# Antibody Fv variants against AggB

The target is protein AggB from *Escherichia coli*.

Target sequence: AEITLISHKTLGSQLRDGMKLATGRIACREPHDGFHIWINASQNGKVGHYIVQNNRETKHELKVKIGGGGWSSSLIEGQRGVYRQGEEKQAIFDIMSDGNQYSAPGEYIFSVSGECLISRG

Starting Fv, numbered sequentially along each chain: VH: QVQLVQSGAEVKKPGSSVKVSCKASGYTFTDYNISWVRQAPGQGLEYLGIIDPDNGKANYNEKFKGRVTITADKSTSTAYMELSSLRSEDTAVYYCARFVVADDDDEPFKSVWGQGTMVTVSS VL: DVVMTQSPLSLPVTLGQPASISCRSSQSLLHYFFGNLLYWFQQRPGQSPRRLIYEASNRDSGVPDRFSGSGSGTDFTLKISRVEAEDVGVYYCMQSLQRLRTFGQGTKLEIK

Here is the predicted structure of the unmutated complex.
């Protein structure tokens, strides 16, 4: 899978739940029927929810969630990230504020990984 | 804007064939599958088949038992559905559609249907 | 094949009143990764179908919030909270669990 991410610059501001912080694309060129994506960061309790540290001042944290419309969590215990059905060659996802929170000034880097799924035999 | 534009209405005799075209625009043709659906007058929607335009692989509703052939031409961004050995019961509006799992704010990721092609089979 | 069964098949409704359409599948549409693979379409008279709801409960962009979907597994419902004149048409559910999709019979919504 190929992943491209465009981060929005985040400055010291009040964030509302669900506010888009980055927009990404996952591309799957080989046969597939789904997409699986996750952030390489500490999970924040729920699947698809994370804590990301400020790049320059690691004491500052930002709670985020990954997905958007059409993305869902697995029913399988222990699975990470979020899933989307689709045979199209690419899918769009968002990284969003997880709850209302204040973001400290600085830069937050979102490391996203993903895979192309074949779930129907 | 994302569009699927189909060829015009056809009147055919029983036993002949029809080939309906579906020209895609506004997106990368090979990135999305194209589905074919028909609707007989006063009846519901019936799925015919689907094609991946990138590799040309198609799957068909077994009801049609080799009478339906779905193809795609990358160079013209056009999908085709051909139905052979036509019967009066094949009289229907034939649609092509591009289904996407989730709609997005950006138009290139929306699901879209063609305008439909009426095929009338009569002697 | 997954058989999709809608009820009612004909639904006369007074303007401004709610409407409810049921869809049942012959097998569960709940996928362990993707959720409920059930979709709702609207076909206005003389027009191509238009998708309203994806994955049982999510409205497509541009679909009025008076439309809502619910249900899981084998039983699904489309609701219109306040029917408007523009809602006249036929409504179809569709499963996407299999690559070859199947539709319900359709429900014709009319203003009485």
């Amino acid at each position: 899978a190929e992943i491209t991410l465009i981060s929005h610059k985040t400055l010291g501001s009040q964030l509302r739940d669900g506010m888009k912080l980055a927009t990404g694309r996952i591309a799957c060129r080989e046969p597939h029927d789904g997409f699986h994506i996750w952030i390489n960061a500490s999970q924040n309790g729920k699947v698809g929810h994370y804590i990301v540290q400020n790049n320059r001042e690691t004491k500052h944290e930002l709670k985020v969630k990954i997905g958007g419309g059409g993305w869902s969590s697995s029913l399988i215990e222990g699975q990470r990230g979020v899933y989307r059905q689709g045979e199209e060659k690419q899918a769009i996802f968002d990284i969003m504020s997880d709850g209302n929170q204040y973001s400290a000034p600085g830069e937050y880097i979102f490391s996203v990984s993903g895979e192309c799924l074949i779930s129907r035999g | 804007q994302v569009q699927l534009v189909q060829s015009g209405a056809e009147v055919k005799k029983p036993g002949s064939s029809v080939k309906v075209s579906c020209k895609a625009s506004g997106y990368t043709f090979t990135d999305y599958n194209i589905s074919w659906v028909r609707q007989a007058p006063g009846q519901g929607l019936e799925y015919l088949g689907i094609i991946d335009p990138d590799n040309g692989k198609a799957n068909y509703n077994e009801k049609f038992k080799g009478r339906v052939t779905i193809t795609a031409d990358k160079s013209t961004s056009t999908a085709y559905m051909e139905l052979s050995s036509l019967r009066s019961e094949d009289t229907a509006v034939y649609y092509c559609a591009r289904f996407v799992v989730a709609d997005d704010d950006d138009e290139p990721f929306k699901s879209v249907w063609g305008q439909g092609t009426m095929v009338t089979v009569s002697s | 094949d997954v058989v999709m069964t809608q009820s009612p098949l004909s639904l006369p409704v007074t303007l401004g009143q709610p409407a409810s359409i049921s869809c049942r599948s012959s097998q569960s549409l709940l996928h362990y990764f993707f959720g409920n693979l059930l979709y709702w379409f609207q076909q206005r008279p003389g027009q191509s179908p238009r998708r309203l709801i994806y994955e049982a409960s999510n409205r497509d962009s541009g679909v009025p919030d008076r439309f809502s979907g619910s249900g899981s597994g084998t039983d699904f419902t489309l609701k219109i909270s306040r029917v408007e004149a523009e809602d006249v048409g036929v409504y179809y559910c569709m499963q996407s669990l299999q690559r070859l999709r199947t539709f319900g019979q359709g429900t014709k919504l009319e203003i009485k």

All structures here are computer models, and every effect on binding is predicted from them rather than measured.

## The heavy-chain loops and light-chain framework

Round 1 combines heavy-chain Thr30→Gln and Asp31→Gln with light-chain Tyr54→His, for a large predicted loss. In the starting design, heavy-chain Thr30 grazes target Lys89, while Asp31 shares a backbone hydrogen bond with that lysine and also bonds to target Gln90. Light-chain Tyr54, a framework residue, rests against target Gly69. The variant cannot be placed reliably, so the cause is unresolved, and the start remains the working design.

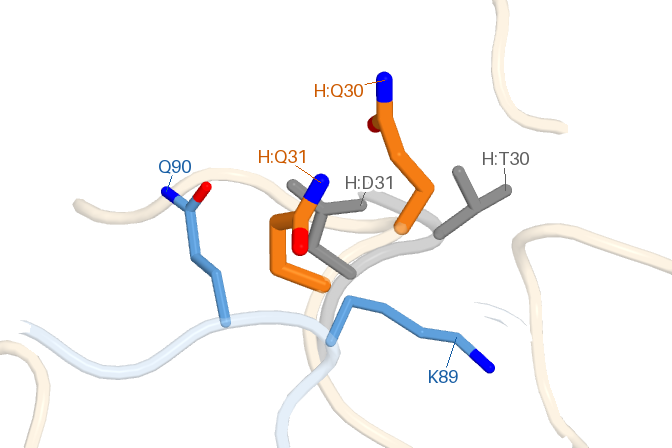
Heavy-chain Asp31→Gln and Thr30→Gln, with old side chains in gray, new ones in orange, and target Lys89 and Gln90 in blue. In every panel, a dashed line is a polar contact in that particular model; a bond that most other predictions lack is treated as absent in the text.

In round 2, heavy-chain Asp31→Arg, Ala102→Trp and Phe109→Leu are together predicted to be very harmful. Beforehand, the two CDR-H3 residues supply a backbone hydrogen bond from Ala102 to target Arg84 and contact between Phe109 and target Gln90 and Ile92. An arginine near target Lys89 could be repelled, and tryptophan needs far more room than alanine, but the model is too uncertain to confirm either idea. The set is dropped.

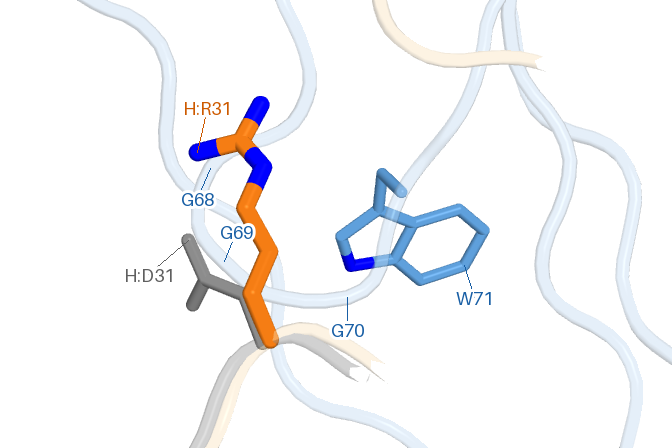
Heavy-chain Asp31→Arg with target Gly68, Gly69, Gly70 and Trp71, the old binder overlaid on the new pose.

## Around light-chain CDR-L1

Round 3 makes light-chain Tyr32→Pro and gives a large predicted gain. Proline keeps what tyrosine had: backbone hydrogen bonds to target Ser74 and Leu75, and contact with target Ile76. Nearby, light-chain Phe34 now also reaches target Ser119. So small a change in contacts hardly explains the gain, though proline restricts the backbone and may hold CDR-L1 in a shape that suits this target loop. The variant becomes the working design.

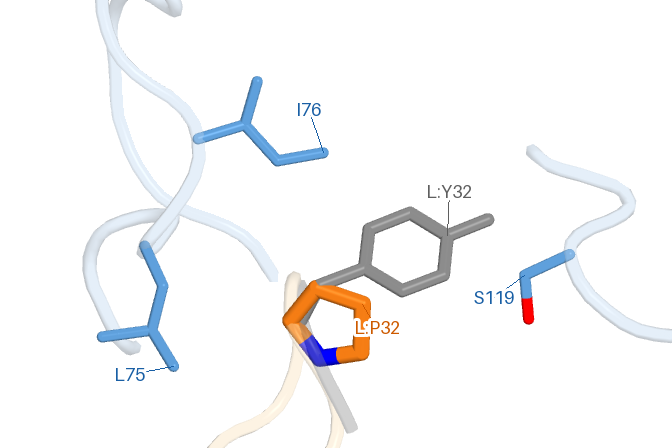
Light-chain Tyr32→Pro with target Leu75, Ile76 and Ser119.

Heavy-chain Asp105→Gln joins light-chain Phe34→Glu and Tyr39→Ala in round 4, and the result is a large predicted loss. Heavy-chain Asp105 has no stable partner in the working design, and light-chain Tyr39 only brushes target Gln85. Light-chain Phe34, however, nestles among target Gly34, Tyr83, Arg84, Gln85, Leu117 and Ser119. Putting a charge there is a likely cause, although the variant has no dependable pose and the substitutions are not separated. None is kept.

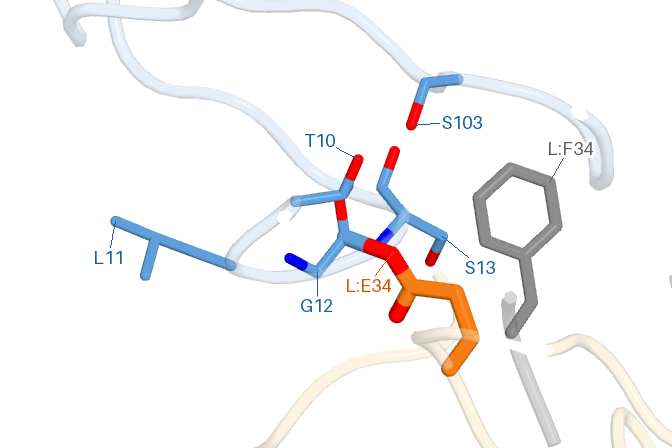
Light-chain Phe34→Glu with target Thr10, Leu11, Gly12, Ser13 and Ser103, the old binder overlaid on the new pose.

Round 5, light-chain Phe33→Tyr, is predicted to be harmless but brings no gain. Both rings lie against target Ser74, Ile76 and Tyr83. Tyrosine adds target Gln79 but gives up the backbone hydrogen bond to target Ser72, and light-chain His31 and Phe34 lose touch with target Ser119. These changes may offset one another, and Phe33 stays.

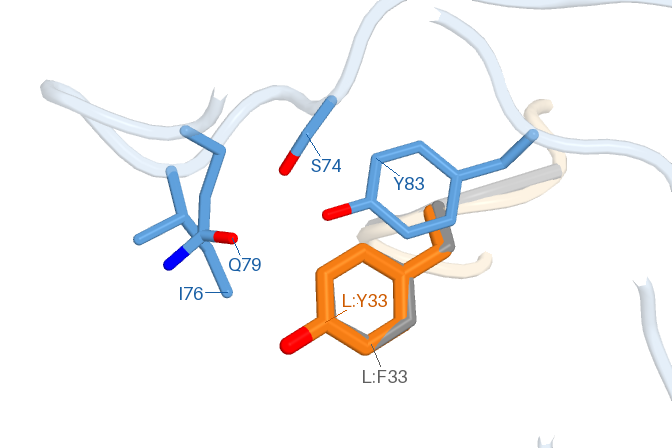
Light-chain Phe33→Tyr with target Ser74, Ile76, Gln79 and Tyr83.

Light-chain Phe33→Met leaves the prediction about level in round 6. Methionine keeps the bond to target Ser72 and the contact with Tyr83, but no longer covers target Ser74 or Ile76. Its light-chain neighbours Pro32 and Phe34 lose backbone hydrogen bonds, while heavy-chain Asp103 gains one to target Gly69. A flexible hydrophobic side chain apparently serves about as well as a ring here. The working design is unchanged.

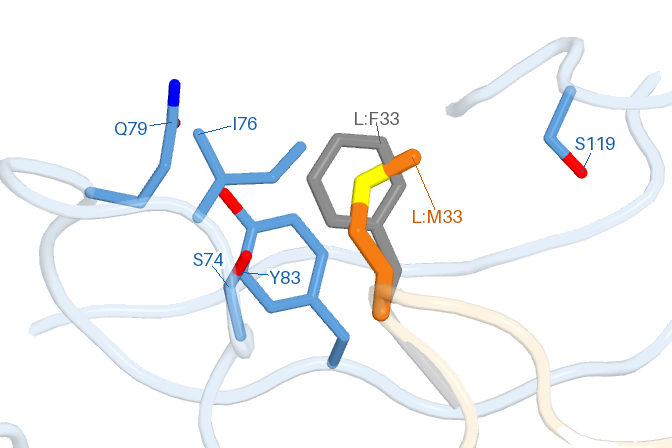
Light-chain Phe33→Met with target Ser74, Ile76, Gln79, Tyr83 and Ser119.

## Heavy-chain CDR-H1 and the target's Gln85–Gln90 stretch

Round 7 brings a predicted gain from heavy-chain Asp31→Phe. The backbone hydrogen bond to target Lys89 survives, and the new residue lies against both Lys89 and Gln90, where aspartate in the working design meets only the lysine. Lysine and glutamine have hydrocarbon stems that a ring can cover, which may account for the benefit in this background. Phe31 is carried forward.

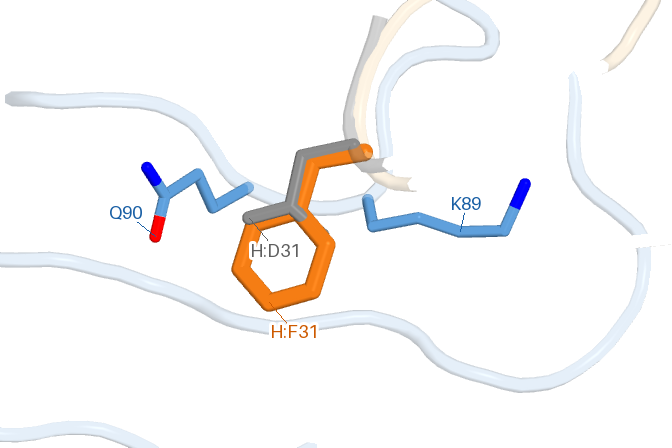
Heavy-chain Asp31→Phe with target Lys89 and Gln90.

Round 8 puts heavy-chain Asn33→Lys together with light-chain Phe34→Ile and Ser96→Asp, a combination predicted to be very harmful. All three original residues engage the target. Heavy-chain Asn33 hydrogen-bonds to target Glu87, light-chain Ser96 bonds to target Gln85, and light-chain Phe34 covers the strands around target Tyr83. With no trustworthy model of the new complex, the loss cannot be divided among them, and all are discarded.

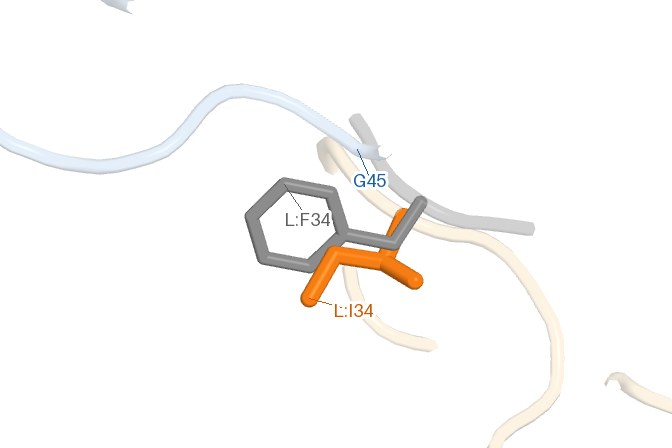
Light-chain Phe34→Ile with target Gly45, the old binder overlaid on the new pose.

Heavy-chain Tyr32→Phe, in round 9, is predicted to be neutral. Removing the hydroxyl costs a hydrogen bond to target Gln90, but the ring still leans on target Glu88, and heavy-chain Ala102 picks up a backbone bond to target Arg84. The hydroxyl therefore seems dispensable, although the working design retains tyrosine.

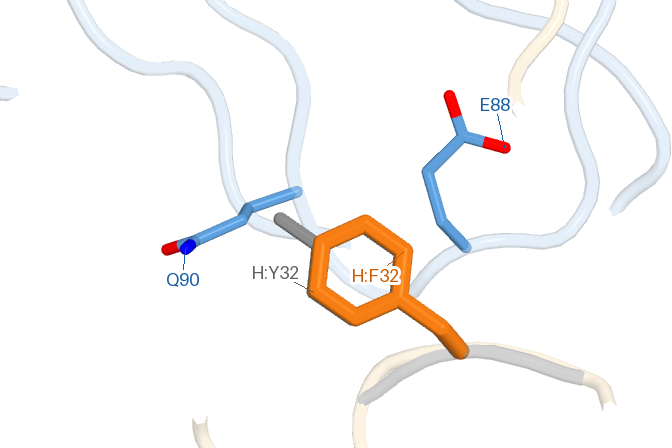
Heavy-chain Tyr32→Phe with target Glu88 and Gln90.

## The CDR3 loops and the target's strands

Round 10 tests heavy-chain Phe109→Asn, with no clear predicted change. The smaller, polar residue still touches target Ile92 but not Gln90. Elsewhere, heavy-chain Asp105 forms a salt bridge with target Lys20 and light-chain Ser96 bonds to target Arg120, while light-chain Phe34 loses target Leu117. The interface seems able to adjust to the missing ring. The substitution is not adopted.

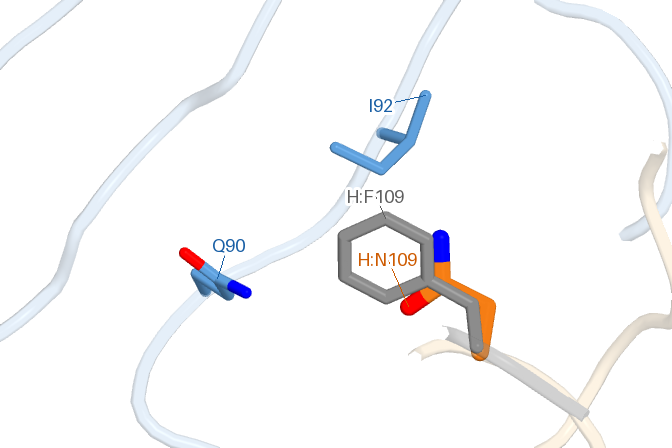
Heavy-chain Phe109→Asn with target Gln90 and Ile92.

In round 11, heavy-chain Ala102→Trp alone gives a predicted loss. Alanine sits against target Gly69, whereas tryptophan spreads over target Arg84, Glu88, Gln90, Ala91 and Ile92. New salt bridges appear too, but heavy-chain Val101 leaves target Gln85, and heavy-chain Phe109 leaves target Gln90 and Ile92. The bulky ring probably forces CDR-H3 into a poorer fit, so a residue that touches more of the target need not improve the design. Alanine stays.

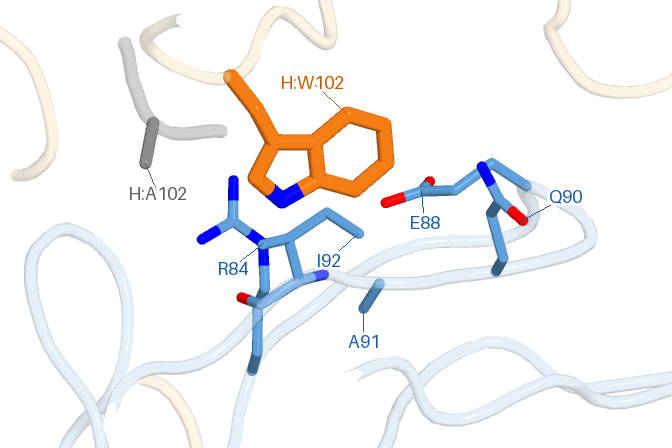
Heavy-chain Ala102→Trp with target Arg84, Glu88, Gln90, Ala91 and Ile92, the old binder overlaid on the new pose.

Light-chain Leu97→Val is predicted to be harmless in round 12. Neither residue holds a lasting contact with the target from this CDR-L3 position, which fits the level result. Light-chain Phe33 loses its backbone bond to target Ser72 at no evident cost. The working design keeps leucine.

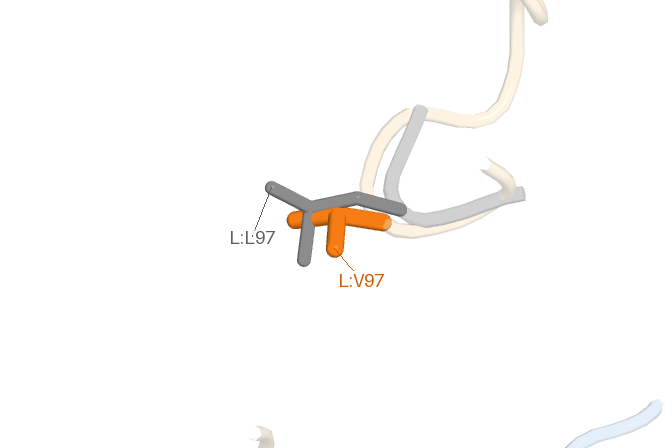
Light-chain Leu97→Val, with no target residue near enough to be drawn.

Round 13 changes only light-chain Phe34→Asn, and the predicted loss is large. Phenylalanine covers target Gly34, Tyr83, Arg84, Gln85, Leu117 and Ser119, while its backbone bonds to target Ser72. With asparagine, the Fv no longer settles into a reliable position. A small amide presumably cannot replace the ring's broad nonpolar face, which suggests that Phe34 anchors the interface. It is retained.

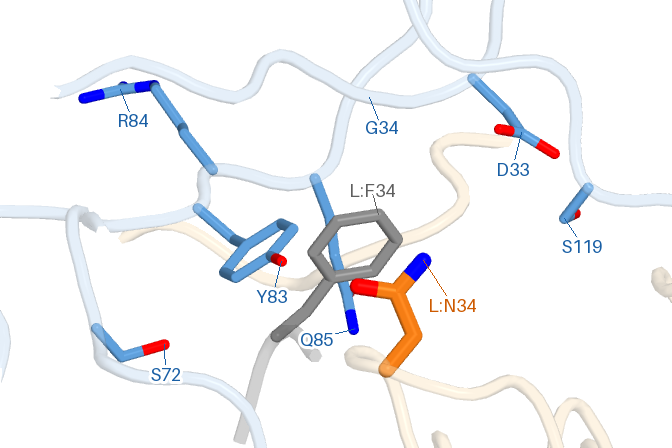
Light-chain Phe34→Asn with target Asp33, Gly34, Ser72, Tyr83, Arg84, Gln85 and Ser119.

Heavy-chain Phe109→Tyr makes little predicted difference in round 14. Tyrosine gives up target Gln90 and Ile92 and finds no stable partner. Other heavy-chain residues may compensate, as Asp104 meets target Ile92, Asp105 meets target Lys20, and Ala102 bonds through its backbone to target Arg84. Position 109 again looks tolerant, and phenylalanine remains.

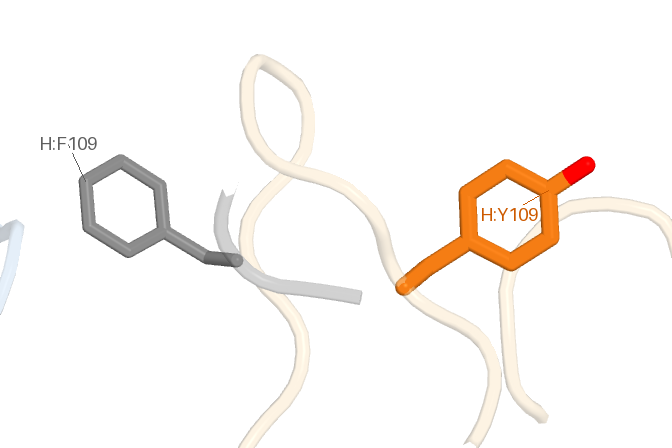
Heavy-chain Phe109→Tyr, the old binder overlaid on the new pose, with no target residue near enough to be drawn.

Round 15 combines heavy-chain Asp105→Tyr with light-chain Tyr39→Phe and Gln98→Asp, and is predicted to be helpful. Where heavy-chain Asp105 only skims target Lys20, tyrosine rests on Thr23 in a target strand. Light-chain position 39 loses its faint contact with target Gln85, and position 98 has no regular partner before or after. Heavy-chain Asp104 takes over target Ile92 as heavy-chain Phe109 disengages. The new tyrosine contact is a plausible contributor, but no variant isolates it. All three substitutions enter the working design.

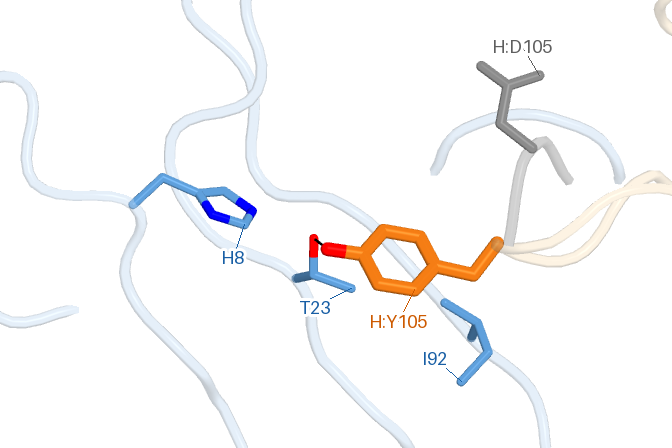
Heavy-chain Asp105→Tyr with target His8, Thr23 and Ile92, the old binder overlaid on the new pose.

## Light-chain CDR-L1 and the site around target Lys89

In round 16, heavy-chain Asp52→Tyr with light-chain Pro32→Leu and Phe34→Trp produces a large predicted loss. The set removes the CDR-H2 carboxylate that pairs with target Lys89, frees the backbone beside target Leu75, and enlarges the ring facing target Tyr83 to Gln85. Any of these could matter, and the modelled complex is too uncertain to distinguish them. The set is rejected.

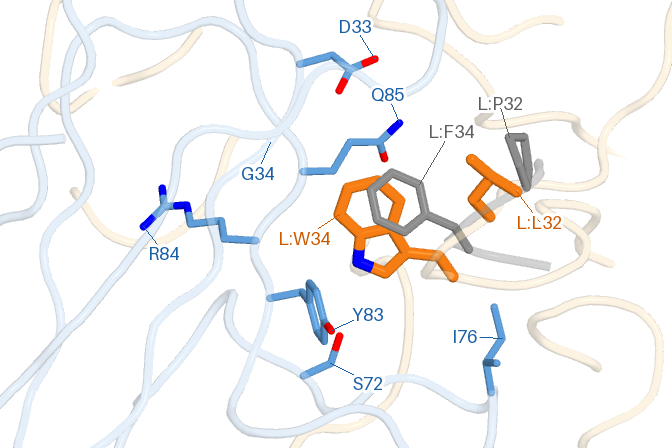
Light-chain Phe34→Trp and Pro32→Leu with target Gly34, Ser72, Ile76 and Tyr83 to Gln85, the old binder overlaid on the new pose.

Round 17 makes the reversal heavy-chain Phe31→Asp, which is predicted to be neutral. Aspartate keeps the backbone bond and contact with target Lys89 but loses Gln90. The salt bridge to that lysine passes from heavy-chain Asp52 to Asp54, and heavy-chain Tyr105 gains a hydrogen bond to target Asp94. The advantage of phenylalanine in round 7 thus seems to depend on the surrounding sequence. Phe31 stays in the working design.

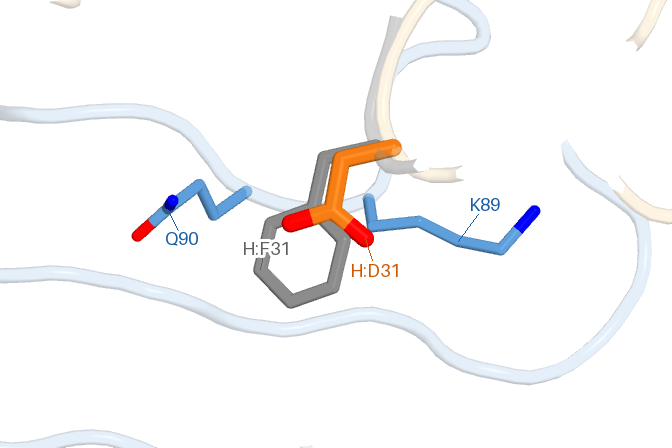
Heavy-chain Phe31→Asp with target Lys89 and Gln90.

Light-chain Phe34→Asn returns in round 18 and is again predicted to be very harmful. The substitution removes the ring from target Gly34, Tyr83, Arg84, Gln85 and Leu117, and no credible binding arrangement emerges. The substitutions from round 15 evidently do not relieve the dependence on this side chain, so phenylalanine is kept.

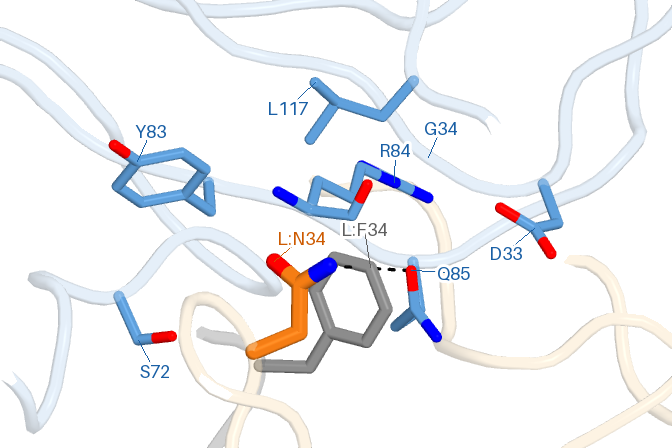
Light-chain Phe34→Asn with target Asp33, Gly34, Ser72, Tyr83, Arg84, Gln85 and Leu117.

## The whole interface

The best design of the series is the one from round 15, a large predicted gain over the start with a confidently modelled interface. It carries heavy-chain Asp31→Phe and Asp105→Tyr, and light-chain Tyr32→Pro, Tyr39→Phe and Gln98→Asp.

Final Fv: VH: QVQLVQSGAEVKKPGSSVKVSCKASGYTFTFYNISWVRQAPGQGLEYLGIIDPDNGKANYNEKFKGRVTITADKSTSTAYMELSSLRSEDTAVYYCARFVVADDYDEPFKSVWGQGTMVTVSS VL: DVVMTQSPLSLPVTLGQPASISCRSSQSLLHPFFGNLLFWFQQRPGQSPRRLIYEASNRDSGVPDRFSGSGSGTDFTLKISRVEAEDVGVYYCMQSLDRLRTFGQGTKLEIK

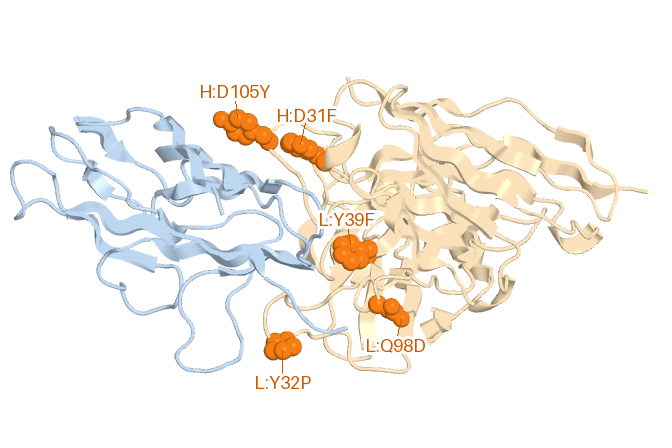
The final complex, with AggB in pale blue, the Fv in pale orange, and side chains that differ from the start as orange spheres.

The predictions favor a binder built around light-chain CDR-L1. They prefer proline at light-chain 32, alongside target Ser74 to Ile76, and phenylalanine at light-chain 34, against target Gly34, Tyr83 to Gln85 and Leu117. Light-chain 33 is more permissive, accepting phenylalanine, tyrosine or methionine.

Around target Glu87 to Gln90, the favored designs keep a backbone hydrogen bond from heavy-chain 31, where phenylalanine matches or beats aspartate depending on context, and a ring at heavy-chain 32. They also offer an acidic CDR-H2 residue to target Lys89, and heavy-chain Asn33 and light-chain Arg99 to target Glu87, though none of these polar partners is tested alone. In heavy-chain CDR-H3, a small residue is preferred at 102, position 109 tolerates asparagine or tyrosine, and Tyr105 is favored as part of a set with light-chain Phe39 and Asp98.

The predictions argue most directly against asparagine at light-chain 34 and tryptophan at heavy-chain 102. Glutamate, isoleucine and tryptophan at light-chain 34 are also suspect, although each appears only alongside other substitutions in a variant with a large predicted loss.